Designing a minibinder against peroxidase

Target peroxidase: MPHIKTVELDEAAGELKDIYSKVVGERGKLSNILKIHSLLPKTMITHLDFYTSIMFNKAGIRRADAELVAILVSAANKCDYGVNHHSEALHFYWKDEEKVKQVARDFRKIDLTEKQNAMLEFAEKLTLYPGKMKEDDVVSLRENGFSDEEILSITLVTNYFNFVNRVANSLGVDFSEEEMKGYKY

Starting binder: SDFDDVVDLDNPKDRKKLRKLLKQLKKFLKKNGHDKDAKTAEKMMKALDDGKSEKFFDNLEDVVIDLLDDADFLKLLRKGNPKLFNNLFGF

Predicted complex (target, then binder):
Amino acid sequence: MPHIKTVELDEAAGELKDIYSKVVGERGKLSNILKIHSLLPKTMITHLDFYTSIMFNKAGIRRADAELVAILVSAANKCDYGVNHHSEALHFYWKDEEKVKQVARDFRKIDLTEKQNAMLEFAEKLTLYPGKMKEDDVVSLRENGFSDEEILSITLVTNYFNFVNRVANSLGVDFSEEEMKGYKY
Amino acid sequence: SDFDDVVDLDNPKDRKKLRKLLKQLKKFLKKNGHDKDAKTAEKMMKALDDGKSEKFFDNLEDVVIDLLDDADFLKLLRKGNPKLFNNLFGF
């Protein structure tokens, strides 16, 4: 149970009902991280639109790398919801359960590319020490072969997962039984 | 199995379902003038046959990005393989 009131799918009326119907019709399910928006329905749509624009973008980082960032950020924020959800997503790409679990434990102990390591170092610093970010952090990404579009993508993806981690942690967002069916950790 | 809700390219049933979806997807893409993406679907079929999971999903990502705003494409993908659709979109 989240810490605030939410409106269930079968209780929704007006604008919320239309939004829920669209989300379920397009996505096949309604996750708890979207349902937490139910008292401010427009924020659900803008959240989903922002997520879609950063996760499915030709100029940005590829989806597997975005899920790597999501796991790292979620582990750093101690957000079990985020770690579990995105570990399942990354597993589709890697098919290596132990390697996926190790991302959350210590990504420095798994065999990642230099480019991936640089990306995760940046995401970790931005998550834990946002006030200490410097131009050299961006230069390091560029020296590891990221374009400015990709650097923006890493930054937006990192901060997006910080946003949802903080929503989940502060409001007690949890996995539903439906979401947990795919969970393996 | 703990991964029954996850598409697995090492599973013969999952490969058969994915091949069926790819045939439908290729036909849809050609019919709707997406010849480049139809060629990408051919690369996906080869990756599936070769057991190259990362190449398969990377090519799928390219097609999804190109057609993200196409409601008919999204319906085809969702109806053709609901597990794959849920794996891709996450919410």

All structures and binding changes here are computed predictions, not measurements.

Problem: What do R78L in binder helix 4 and F89W in helix 5 do?

Solution: The mutant is expected to be a weaker binder than the starting design. L78 trades a hydrogen bond to the target's G25 backbone for packing on target E26 and R27. W89 adds backbone hydrogen bonds, but binder F85 loses E26 and R27, perhaps crowded out.

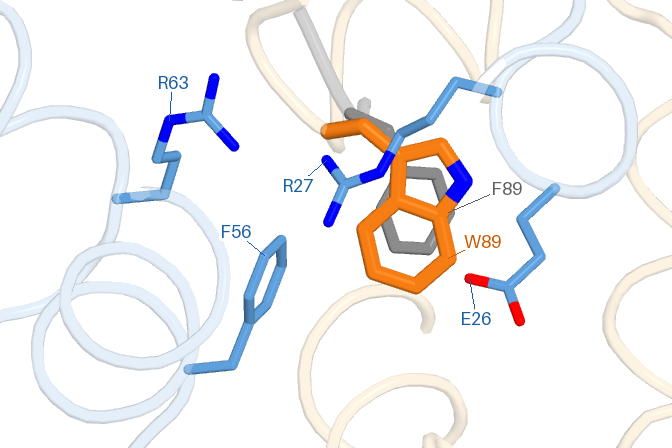
F89W beside target E26, R27, F56 and R63, with the old side chain gray, the new orange and target residues blue. Each close-up shows one of several predicted models, with close polar atoms joined by dashes; only those that persist from model to model count as bonds in the text.

Problem: How does the starting design respond to N87Y in helix 5 and F91L at its tail?

Solution: Predicted binding is essentially unchanged. Y87 adds contacts with target R63, A89 and Y93. L91 keeps target I33, L34 and Y51 but loses L48, so gains and losses may cancel.

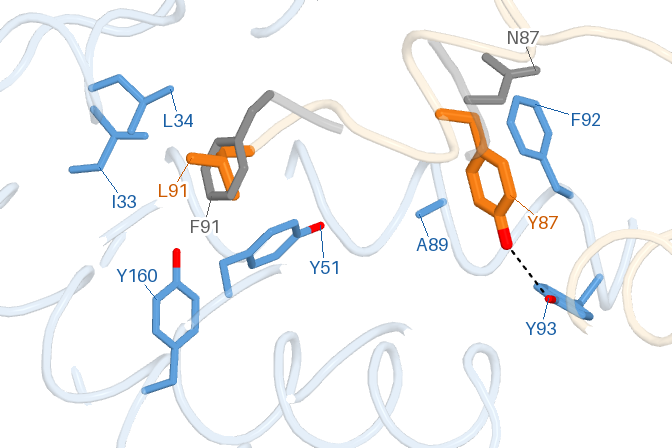
F91L and N87Y near target I33, L34, Y51, F92 and Y93.

Problem: What about F89M with F91M?

Solution: The pair is predicted to stabilize the complex greatly, and becomes the incumbent. M89 still lies against target F56, and replaces packing on R27 with backbone hydrogen bonds to R27 and Y51. M91 keeps target I33, L34 and Y51, exchanging L48 for H47. Flexible methionines may fit this hydrophobic surface better than rigid rings, though neither is tested alone.

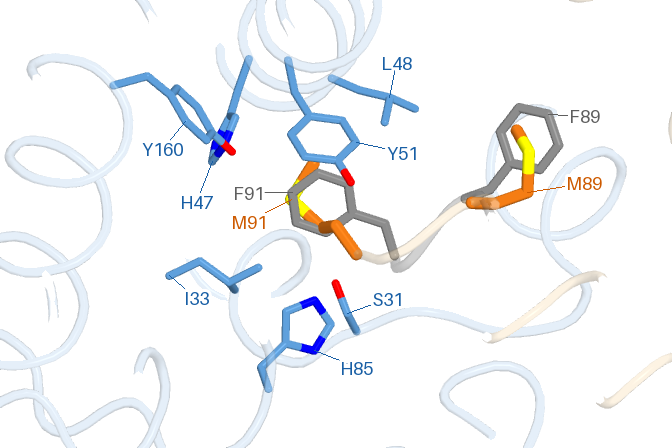
F91M and F89M, with target I33, H47, L48 and Y51.

Problem: How does the incumbent fare with F3D in its opening loop, N87F and M91I?

Solution: These substitutions are expected to hurt. F3 rested on target S87, E88, H91 and E97, whereas D3, an acid beside acids, finds no lasting partner. F87 reaches more of the target and I91 stays on the hydrophobic patch, so the missing ring is a plausible cause.

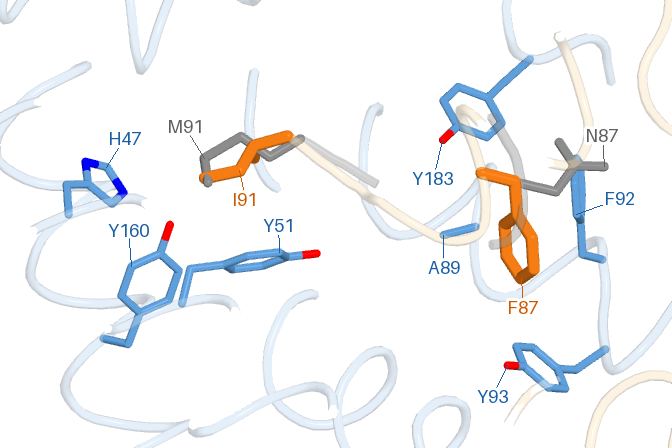
M91I and N87F among target H47, Y51, F92 and Y93.

Problem: What follows from D2S with K83R in helix 5?

Solution: A weaker binder is expected. Position 2 loses its salt bridge to target K101 and only grazes K181. Previously unengaged, position 83 now pairs with target E88, apparently without compensating.

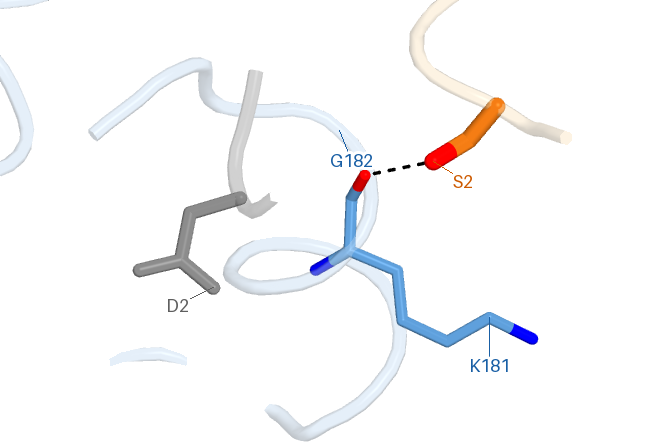
D2S near target K181 and G182, with the old binder laid onto the new pose.

Problem: How do F57M, D58E and D66N affect helix 3?

Solution: They are predicted to destabilize the complex severely, leaving no reliable binding mode. In the incumbent, F57 covers target F92 and Y93, while D58 and D66 form salt bridges with target R62 and K58. Losing a ring, lengthening one acid and neutralizing another could each contribute.

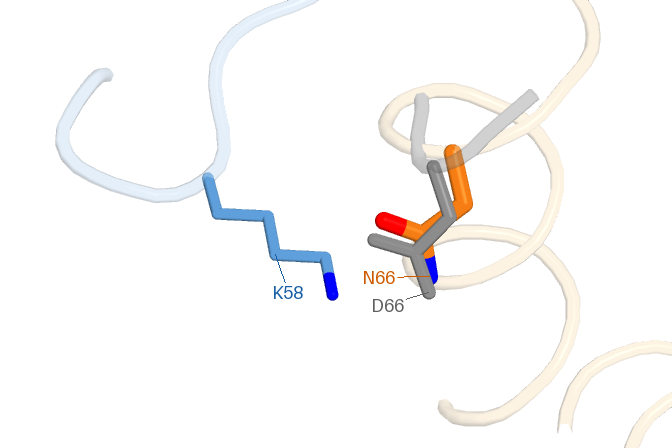
D66N beside target K58, with the mutant laid onto the earlier pose.

Problem: What happens with D5N in the opening loop, E61K in helix 3 and M91A?

Solution: The mutant is expected to be a far weaker binder and cannot be placed confidently. E61K puts a positive charge where an acid paired with target R62, and alanine removes most of the hydrophobic side chain at 91. Any relief of repulsion between binder D5 and target E88 seems outweighed.

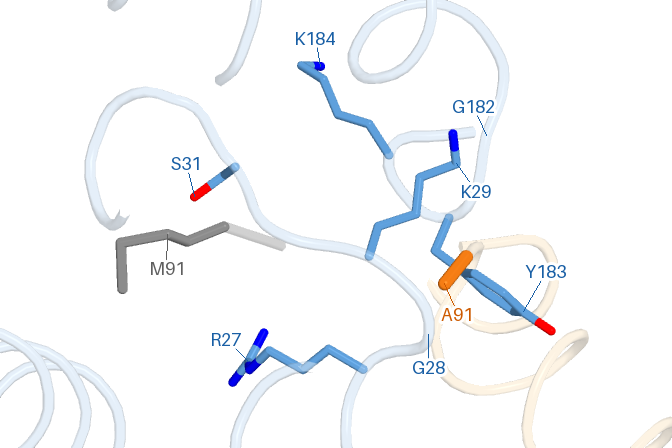
M91A with target R27, K29, S31 and Y183, the mutant laid onto the earlier pose.

Problem: Where do the loop substitutions D8S and L68I lead, together with S53E in helix 3?

Solution: They are expected to help, and this mutant is the new incumbent. S8 settles against target K95, which D8 only brushed, and position 53 now reaches it too. I68 touches target T52 as well as F56. Closer packing around K95 may matter, but the credit cannot be divided.

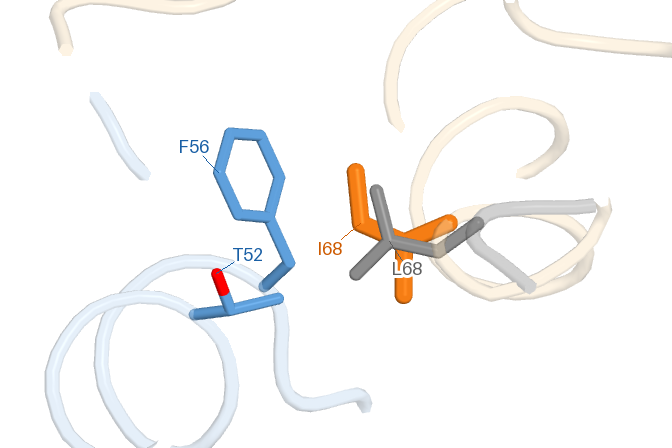
L68I beside target T52 and F56.

Problem: What is the effect of D2V, F3Y and N87L?

Solution: The trio is predicted to destabilize the complex. V2 abandons target E97 and K101, and Y3 loses F3's contacts with target S87, V100 and K101. The opening loop seems to loosen, despite L87 adding a backbone hydrogen bond to target R63.

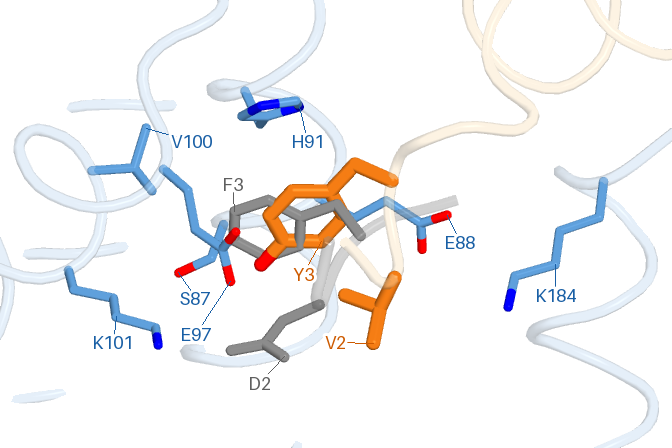
F3Y and D2V near target S87, E97, V100 and K101.

Problem: What if D2Y and D4K accompany D62E in helix 3?

Solution: This is expected to hurt badly, and no dependable pose emerges. D2 and D62 had salt bridges to target K101 and R62, and D4 had a backbone hydrogen bond to target E88. Glutamate preserves the charge at 62, so its extra reach might matter, but the contacts leave the cause open.

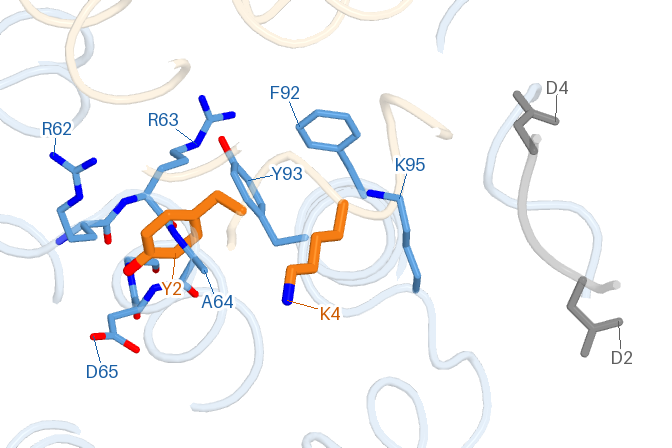
D2Y and D4K with target R62, R63, F92 and K95, the mutant laid onto the earlier pose.

Problem: How do D2E, D62Y and N86S in helix 5 compare with the incumbent?

Solution: Together they give a weaker predicted binder. E2 touches target K101 without the salt bridge, and Y62 replaces its charge pair with target R62 by a hydrogen bond and packing. S86 gives up only a faint contact, making the lost charge pairs likelier causes.

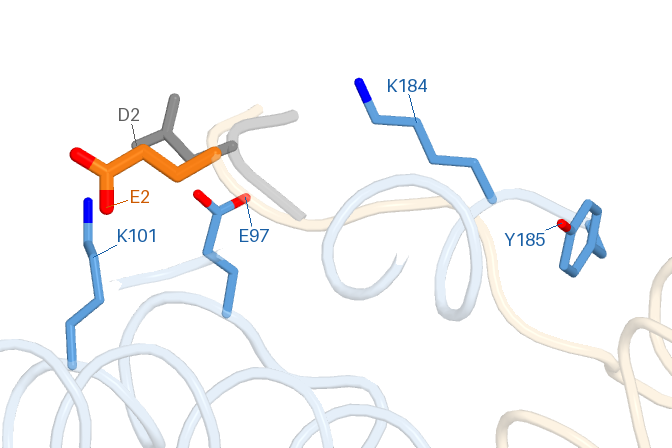
D2E near target E97 and K101.

Problem: What does D2Y do alongside D4N?

Solution: The pair is expected to make little difference, so the incumbent stays. Y2 retains target E97 and K101 without a salt bridge. N4 removes a negative charge near target E88 and bonds to the M180 backbone. That salt bridge thus looks dispensable here, and D2Y alone is unlikely to explain the earlier loss of pose.

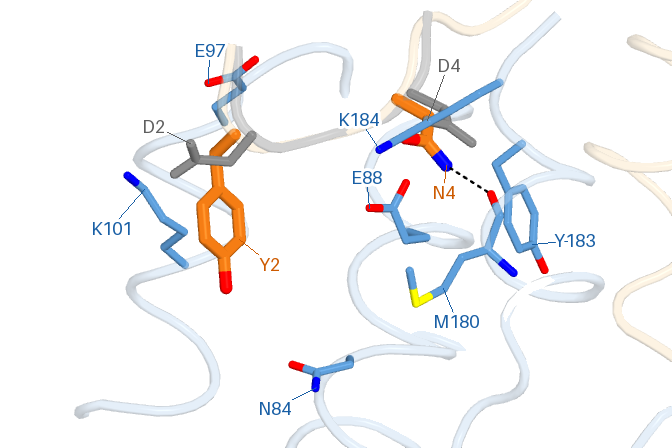
D4N and D2Y beside target E88, E97, K101 and M180.

Problem: What comes of D2W, D58P and E61D?

Solution: They are predicted to destabilize the complex. W2 moves to target E88, F175 and M180. Both substituted helix 3 positions lose their salt bridges to target R62: proline is uncharged, and the shorter D61 meets target Y93 instead. Proline may also strain the helix.

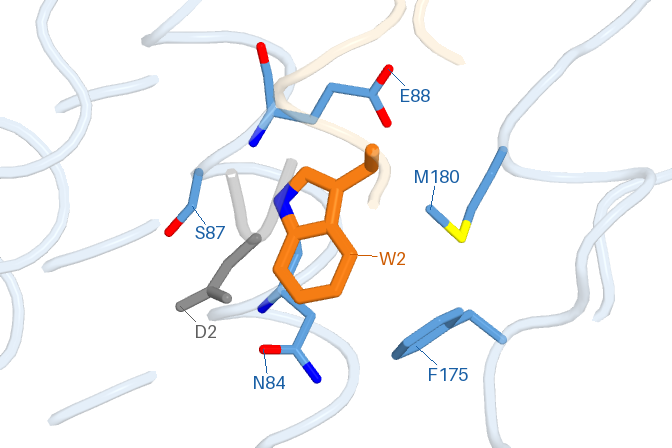
D2W near target E88, F175 and M180, with the old binder laid onto the new pose.

Problem: Do D4A and S8N change anything?

Solution: Their predicted effect is neutral. A4 keeps the hydrogen bond to target E88, which uses the binder's backbone, and N8 still lies against target K95. Both positions seem tolerant of these small side chains.

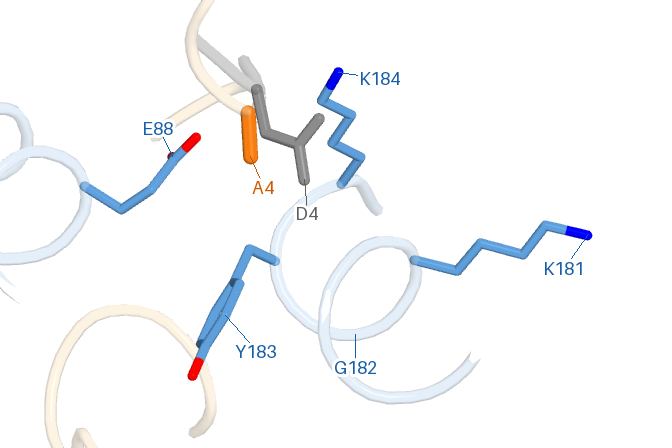
D4A near target E88 and K184.

Problem: How do I65K and D66W in helix 3 perform with N87W?

Solution: The mutant is expected to be a much weaker binder. K65 brings positive charge close to target R62, and W66 loses the salt bridge to target K58. W87 adds packing on target Y93, but the poorer charge match probably dominates.

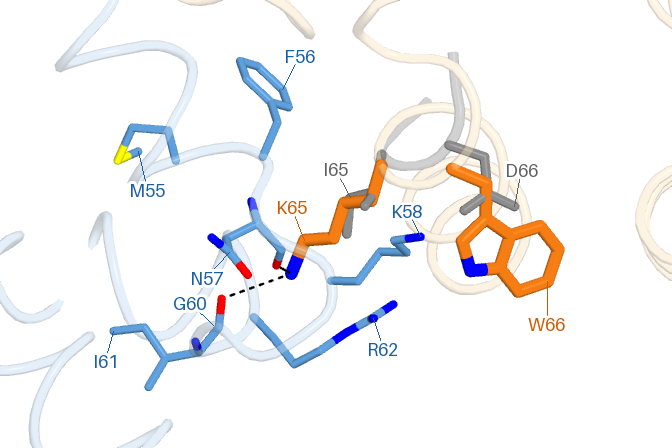
I65K and D66W against target F56, N57, K58 and R62.

Problem: What do I68W and M91V do?

Solution: These substitutions are expected to hurt. W68 touches the same target residues, T52 and F56, despite its bulk. The shorter V91 no longer reaches target L48, and binder M89 loses its backbone hydrogen bond to Y51, suggesting a less snug tail.

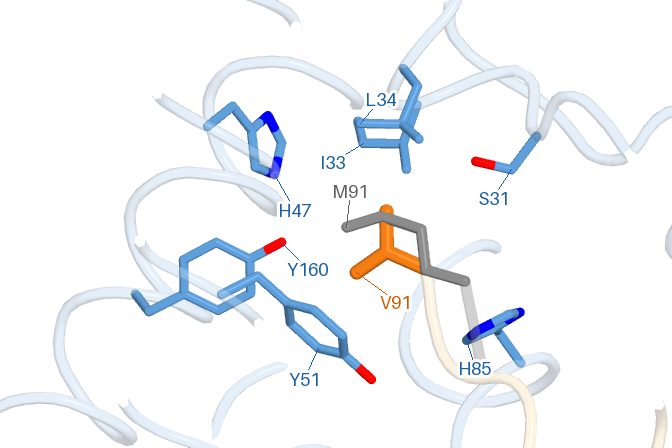
M91V among target I33, L34, H47 and Y51.

The best design carries D8S, S53E, L68I, F89M and F91M, and is predicted to bind far more strongly than the start, in a confident pose.

Final binder: SDFDDVVSLDNPKDRKKLRKLLKQLKKFLKKNGHDKDAKTAEKMMKALDDGKEEKFFDNLEDVVIDLIDDADFLKLLRKGNPKLFNNLMGM

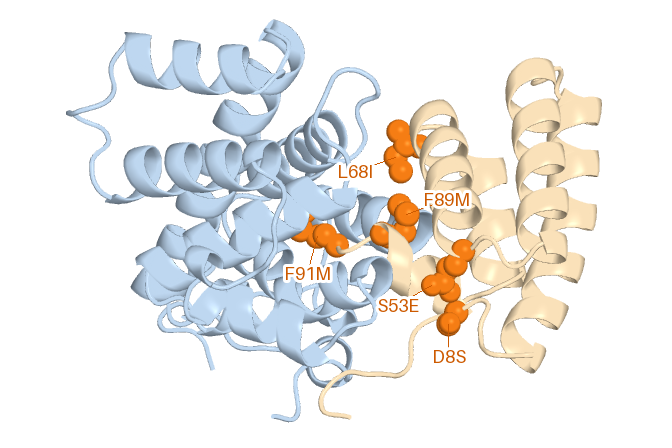
The final complex, with the target pale blue, the binder pale orange and side chains that differ from the start as orange spheres.

The predictions favor hydrophobic side chains at binder 65, 68 and 89 around target F56, and at 91 against target L34, L48 and Y51, with methionine at both 89 and 91 the best combination tried. They favor keeping F3 against target H91 and V100, F57 against target F92, and acids at 58, 61, 62 and 66 facing target R62 and K58. S8 and E53 appear to suit target K95, while position 4 tolerates alanine or asparagine.

Although substitutions were always tested in groups, the predictions argue against lysine near target R62, altering the length or charge of those helix 3 acids, and alanine or beta-branched residues at 91. Larger side chains at 87 add contacts, yet no mutant carrying one is predicted to bind better.